# Interface mutations in a nanobody designed against a Streptomyces DUF6968 domain-containing protein

Target sequence: MTGGSVVDIQLGEVIAHRDVVADRKDGSSFPVAVRLWAPRRDSDPAGDWVCPCRLDGLGESRVWMIHGIDAVQALQLAFVCLKGQLAAVAEEEGLTFTWLGESGLAPGDVLG

Starting nanobody (both chains numbered sequentially): EVQLVESGGGLVQAGGSLRLSCVASGIGASLEFMAWYRQPPGNERDWVATIYETLAIPADSVKGRFTVSRDNAKNTLYLQMNSLEPEDTATYYCWDILRQIWGQGTLVTVSS

Backbone model:
């Protein structure tokens, strides 16, 4: 299992985050938070590049360690992972999102 | 639910080649964002390669030797392993990144 307690201990500072609201079909709402950490090597000095990221509010929160060929690619794929997870849960549970006062948003509207 | 089953492992001489398969089944099965990991005897799982759509990203330790590919018509992910070394001996797992589902693994033994 990638991600877990060992990674959480050494993540450092969040470099980007976004809070949105998930809206259910029954009219109830709850907060969802997206966080990313700086891409880094997963071991010193010869490790592979990873970008840690996390999605809170949609079931069990956990950190994903998203690999890439370099820091830029790891970061790009971390966004892909986060958008994909939002999309999967939104479809399964019938969610839309509210961000900056705009409702009815899809995952791509809230994460680019 | 989605299930992943790896196959194609076996005993091979150093310098040889093997192709592993990971067949996805179940409602909603998709191979859009997948990874291969391996677990050497007595060690933790190590990242081998990731595939996202047409983009394949190998770990440094297997770059140039291993190739990831996908046949969407058969819902099958492949790992072509060339120039095998004894250090490649491990149980190989496929992992669905978005659904966080692991296969049961297939053993590869590389003899010197």
């Amino acid at each position: 299992m990638t991600g877990g307690s060992v990674v959480d201990i050494q993540l450092g500072e969040v470099i980007a985050h976004r809070d949105v609201v998930a809206d259910r079909k029954d009219g109830s709402s709850f907060p969802v938070a997206v966080r990313l950490w700086a891409p880094r090597r997963d071991s010193d000095p010869a490790g592979d590049w990873v970008c840690p990221c996390r999605l809170d509010g949609l079931g069990e929160s956990r950190v994903w360690m998203i690999h890439g060929i370099d820091a830029v690619q790891a970061l790009q794929l971390a966004f892909v992972c986060l958008k994909g997870q939002l999309a999967a849960v939104a479809e399964e549970e019938g969610l839309t999102f509210t961000w900056l006062g705009e409702s009815g948003l899809a995952p791509g509207d809230v994460l680019g | 639910e989605v299930q992943l089953v790896e196959s194609g492992g076996g005993l091979v001489q150093a310098g040889g080649s093997l192709r592993l398969s990971c067949v996805a089944s179940g409602i909603g099965a998709s191979l859009e964002f997948m990874a291969w990991y391996r677990q050497p005897p007595g060690n933790e799982r190590d990242w081998v390669a990731t595939i996202y759509e047409t983009l394949a990203i190998p770990a440094d330790s297997v770059k140039g030797r291993f190739t990831v590919s996908r046949d969407n018509a058969k819902n099958t992910l492949y790992l072509q392993m060339n120039s095998l070394e004894p250090e490649d001996t491990a149980t190989y797992y496929c992992w669905d990144i978005l659904r966080q589902i692991w296969g049961q693994g297939t053993l590869v033994t590389v003899s010197s």

All structures and binding effects were predicted rather than measured, and could be mistaken.

## 1. Y52R/L55Y/I97H

In the starting design, the initial baseline, CDR2 residue Y52 lay against target L77 and V80. L55 (CDR2) grazed target Q73, and I97 (CDR3) grazed target W64 and C81. Relative to this baseline, Y52R/L55Y/I97H made the predicted interaction much weaker. No reliable pose emerged; a charged arginine may have suited the nonpolar helix surface poorly.

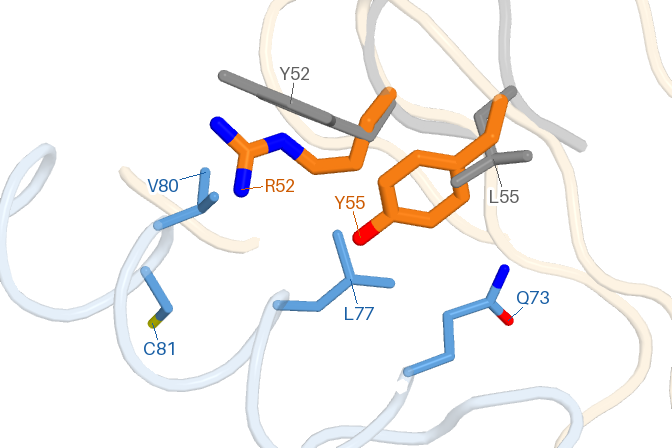
Y52R and L55Y (old side chains gray, new orange) overlaid on the baseline pose near target Q73, L77, V80 and C81 (blue). Only one of the repeated predictions is pictured each time, with dashes for its possible hydrogen bonds; the text follows the consensus of the predictions, so the two can differ.

## 2. I57T/I97F/L98N

Besides the lightly engaged I97, this mutant replaced I57 (CDR2), which contacted target G68, I69 and Q73, and L98 (CDR3), which covered target C81 and G84. Its modelled interface bound worse. The pose was uncertain, but exchanging two hydrophobic contact residues for polar ones offered a plausible explanation.

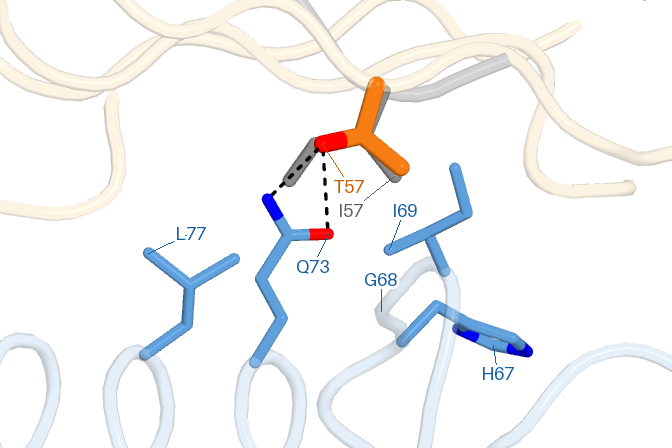
I57T beside target G68, I69 and Q73.

## 3. I97W/L98S/Q100E

These CDR3 mutations altered I97 and L98, both near target C81, and Q100, which rested on target W64. With them in place, the target was predicted to be engaged far worse than by the baseline. The binder could not be placed reliably. Serine presumably covered less helix than leucine, while tryptophan may have crowded position 97.

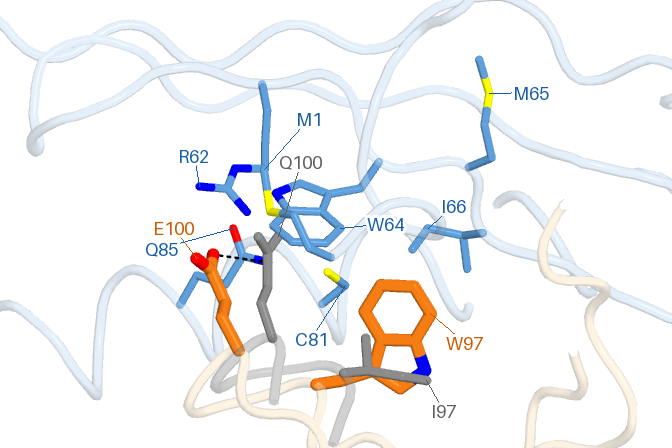
I97W and Q100E near target R62, W64 and C81.

## 4. F33S/Q100R

F33 (CDR1) spanned target L77, V80 and C81, while Q100 met target W64. F33S/Q100R greatly weakened the computed interaction. No dependable pose was found. Serine probably left the hydrophobic patch uncovered, and arginine may have been repelled by nearby target R62.

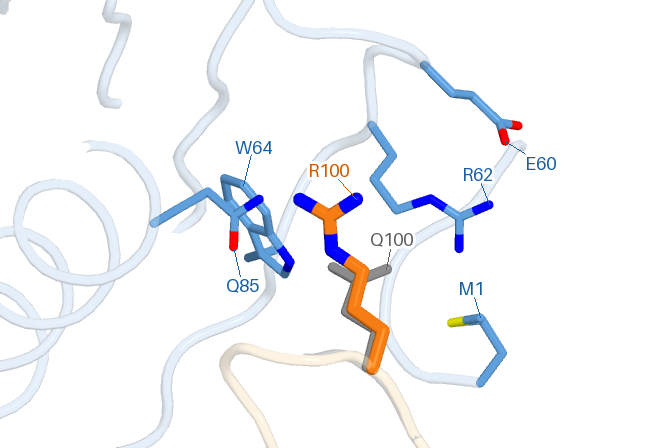
Q100R overlaid on the baseline pose near target R62 and W64.

## 5. L55M/L98N

L55 only brushed target Q73, whereas L98 sat against target C81 and G84. For the L55M/L98N mutant, predicted binding was worse and the pose unresolved. Sharing L98N with mutant 2, it again suggested that a small polar residue suited this position poorly.

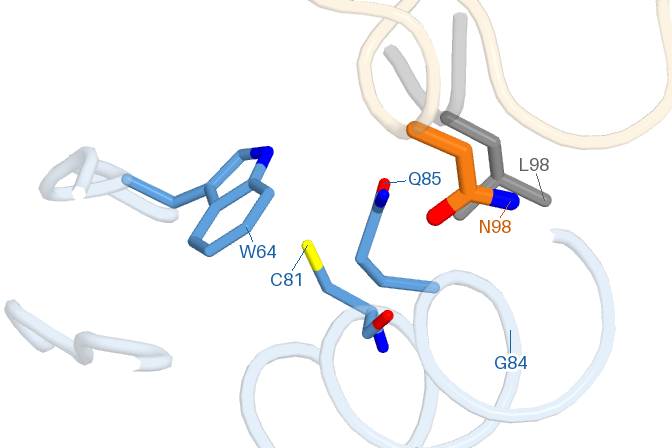
L98N beside target C81 and G84.

## 6. I57T/P58N/A59Q

I57 lay along target G68, I69 and Q73, while its CDR2 neighbors P58 and A59 skimmed target I69 and D48, respectively. With I57T/P58N/A59Q, modelled engagement was far poorer. No trustworthy pose remained, perhaps because the segment lost both hydrophobic surface and the rigidity of proline.

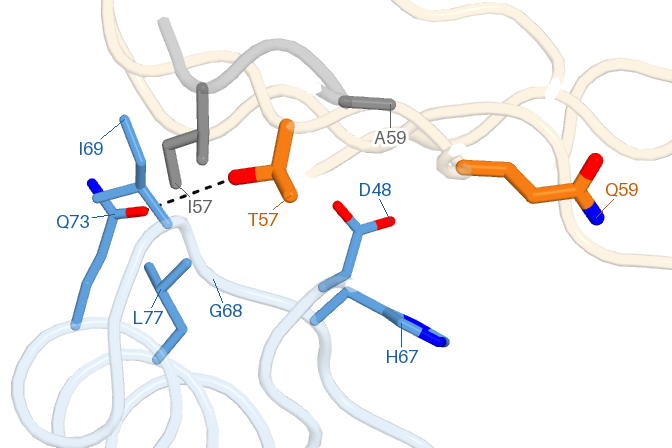
I57T and A59Q near target D48, G68 and I69.

## 7. L98F/Q100W

L98 contacted the target helix at C81 and G84, and Q100 the target strand at W64. Relative to the baseline, L98F/Q100W made the predicted interaction much stronger, and this mutant became the baseline.

F98 kept the leucine's contacts and reached target V80, while W100 spread across target M1, R62, V63 and W64. Binder L55 also settled against target Q73. Glycine leaves room on a helix for a flat ring, and an indole can lie against arginine and aromatic side chains. Both mutations therefore plausibly buried more surface, although their contributions were not separated.

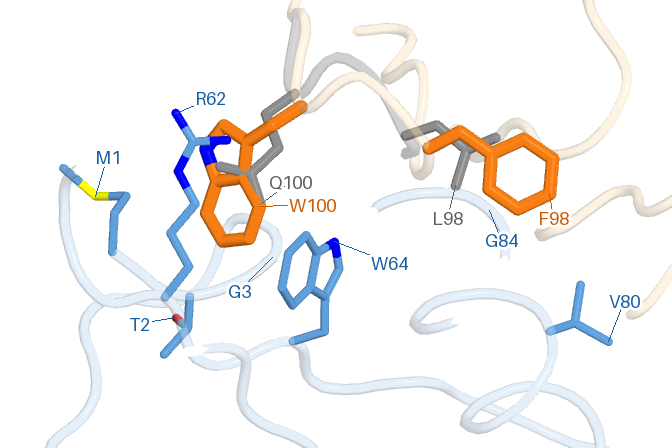
L98F and Q100W among target R62, W64, V80 and G84.

## 8. F33D/W95Y

F33 covered target L77, V80 and C81, and W95 (CDR3) leaned on target W64. For the F33D/W95Y mutant, the interface was predicted to bind far worse. The binder adopted a different pose, with D33 hydrogen-bonded to target Q85, and Y95 bonded to the backbone of target M65 while contacting target H67. These polar interactions apparently could not replace the original hydrophobic packing.

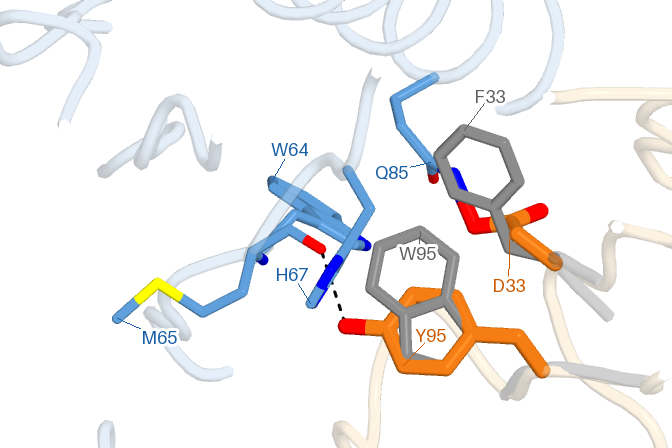
F33D and W95Y near target W64, M65, H67 and Q85, with the old binder overlaid on the new pose.

## 9. F33T/Y52F/I97V

F33 and Y52 shared target L77 and V80. I97, like F33, touched target C81, and its backbone hydrogen-bonded to target W64. With F33T/Y52F/I97V in place, computed engagement was far worse, without a reliable pose. Threonine, like serine and aspartate before it, may have been too short and polar for position 33.

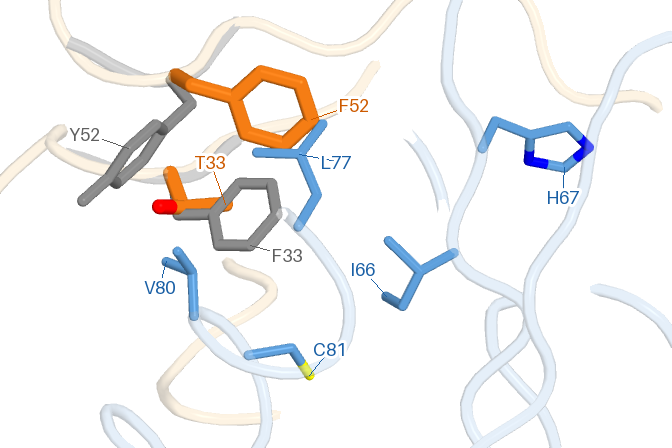
F33T and Y52F overlaid on the baseline pose near target L77, V80 and C81.

## 10. F33M/I97V

This mutant again replaced F33, on target L77, V80 and C81, and I97, beside target W64 and C81. The pair strengthened the predicted interaction and was carried into the baseline.

M33 contacted target L77 and V80, V97 preserved the isoleucine's interactions, and binder Y52 lost target L77. These contacts did not explain the gain. They did suggest that position 33 accepted a flexible hydrophobic chain, and that I97V was unlikely to have caused the decline in mutant 9 alone.

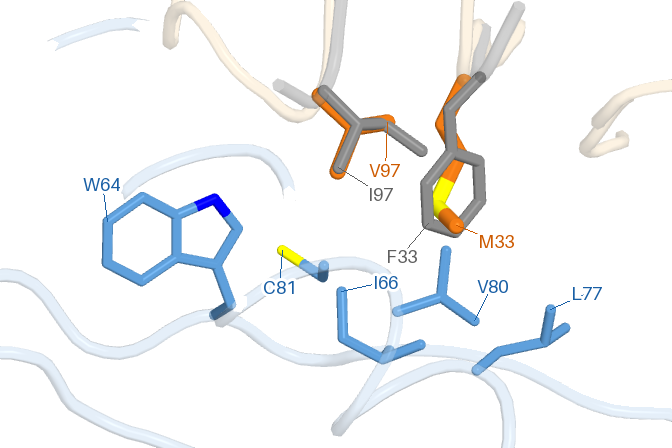
F33M and I97V near target W64, L77, V80 and C81.

## 11. I57R/A59L/F98Y

I57 now rested on target G68, A59 grazed target D48, and F98 covered target V80, C81 and G84. The I57R/A59L/F98Y interface bound far worse in the prediction. Its pose was indeterminate, but burying either the arginine's charge or the tyrosine's hydroxyl could have been costly.

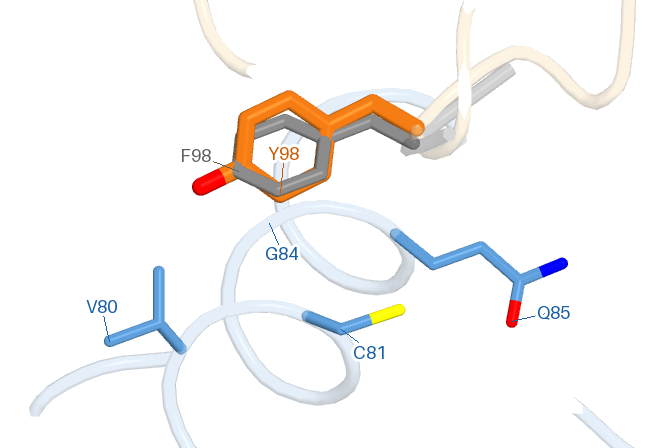
F98Y overlaid on the baseline pose near target V80, C81 and G84.

## 12. V97I/W100Q

These mutations restored two starting residues. V97 touched target C81 and made a backbone hydrogen bond to target W64; W100 contacted target T2, R62 and W64. With both reverted, modelled engagement was far worse than the baseline's.

I97 kept the bond but lost target C81. Q100 retained target W64 and bonded to the backbone of target V63, and the F98 backbone bonded to target R62. However, binder W95 and F98 lost target W64 and V80, respectively. Extra hydrogen bonds seemingly did not compensate for reduced packing.

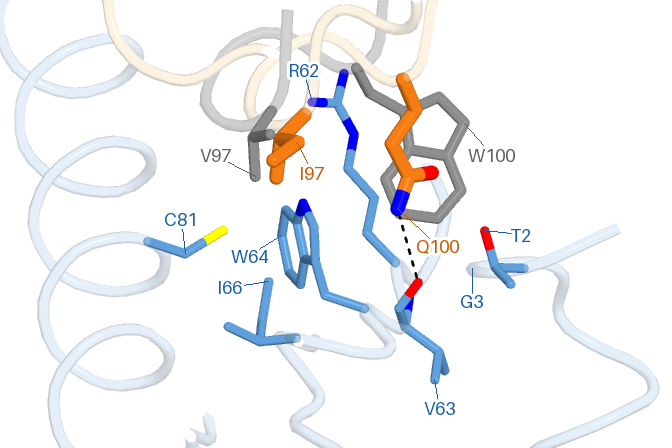
V97I and W100Q near target R62, V63, W64 and C81.

## 13. A59L/W95I

A59 lay at the fringe of target D48, and W95 against target W64. Relative to the baseline, A59L/W95I made the predicted interaction much weaker. The pose shifted, L59 remained marginal, and I95 made no persistent contact. Isoleucine probably lacked the reach of the indole.

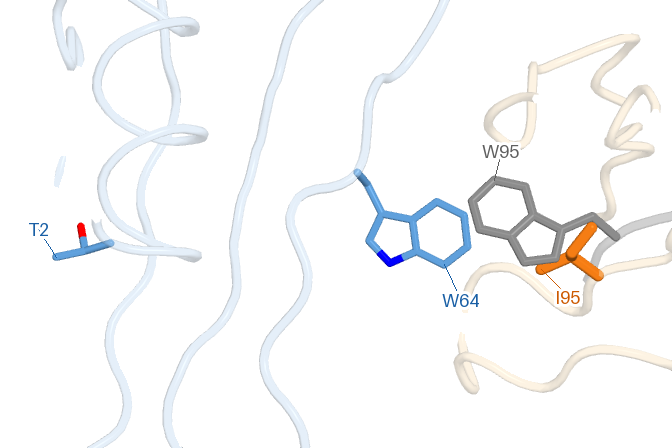
W95I near target T2 and W64.

## 14. G28N/I57L/R99K

Neither G28 (CDR1) nor R99 (CDR3) had a persistent target contact, while I57 touched target G68. For G28N/I57L/R99K, the modelled interface bound better, and the mutant became the baseline.

N28 donated a hydrogen bond to target E91, L57 extended over target H67, G68 and I69, and K99 grazed target A88. The added polar contact or leucine's closer fit to the loop could each have accounted for the gain.

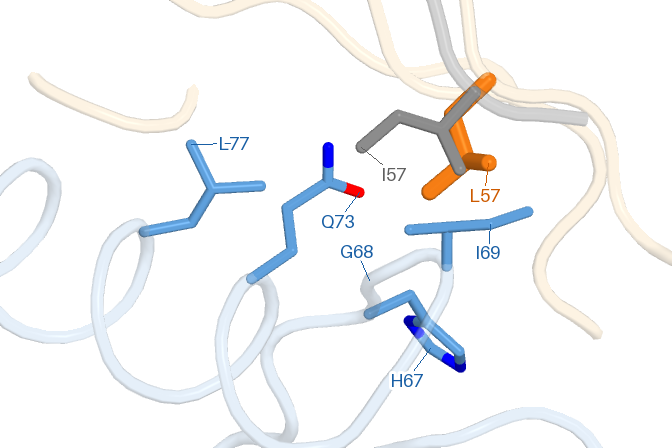
I57L beside target H67, G68 and I69.

## 15. Y52F/K99R/W100Y

Y52 contacted target V80, K99 skimmed target A88, and W100 lay among target T2, R62, W64 and Q85. With Y52F/K99R/W100Y in place, the target was predicted to be engaged worse than by the baseline.

F52 kept its contact and R99 remained peripheral. Y100 retained target R62 and W64 and bonded to the backbone of target V63, but lost target T2 and Q85. The V97 backbone bond moved from target Q85 to W64, while binder M33 and W95 lost target C81 and W64, respectively. The smaller ring at position 100 may have loosened the surrounding packing.

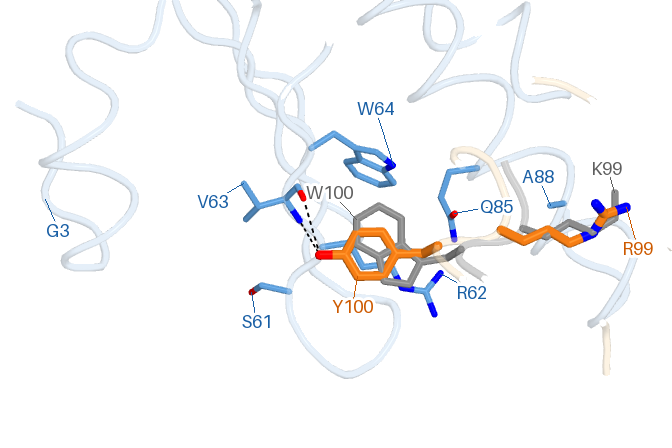
K99R and W100Y near target R62, V63, W64, Q85 and A88.

## 16. W95F/F98Y/K99L

W95 met target W64, F98 covered target V80, C81 and G84, and K99 brushed target A88. W95F/F98Y/K99L greatly weakened the computed interaction.

F95 made no lasting contact, Y98 lost target C81, and L99 stayed marginal. Binder Y52 regained target L77, but M33 lost target V80. Phenylalanine was perhaps too short at position 95, and the added hydroxyl may have displaced the ring at 98.

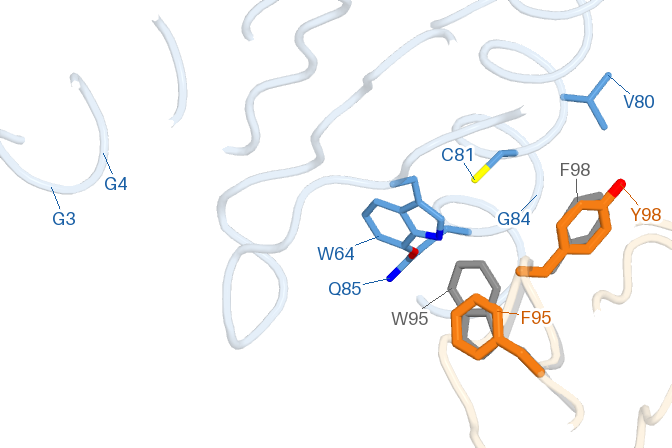
W95F and F98Y near target W64, V80, C81 and G84.

## What the predictions favored

Mutant 14 was the best design, with a confidently modelled interface and far better predicted binding than the start. It carried G28N/F33M/I57L/I97V/L98F/R99K/Q100W.

Final sequence: EVQLVESGGGLVQAGGSLRLSCVASGINASLEMMAWYRQPPGNERDWVATIYETLALPADSVKGRFTVSRDNAKNTLYLQMNSLEPEDTATYYCWDVFKWIWGQGTLVTVSS

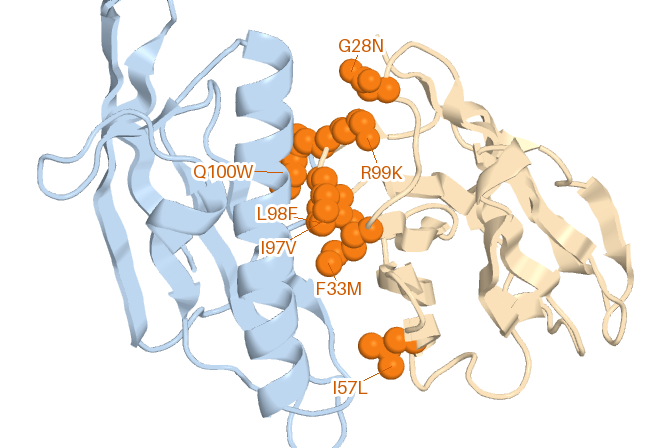
The final complex, with the target pale blue, the binder pale orange and mutated side chains as orange spheres.

Because mutations always came in combination, individual preferences remained inferences. The predictions favored hydrophobic coverage of the target helix around V80, C81 and G84, with methionine or phenylalanine at binder position 33, tyrosine at 52, a small aliphatic residue at 97 and phenylalanine at 98. Around target W64, they favored tryptophan at both 95 and 100. Leucine at 57 suited the target's H67–I69 loop, supported by binder W47 on target D48 and H67 and binder L55 on target Q73 and L77. At the edge, asparagine at 28 supplied a hydrogen bond to target E91.

The predictions disfavored mutants with small polar residues at binder positions 33, 57 or 98, tyrosine at 98, aromatic rings at 97, or smaller replacements for either CDR3 tryptophan. New hydrogen bonds did not rescue predicted binding when this packing was lost.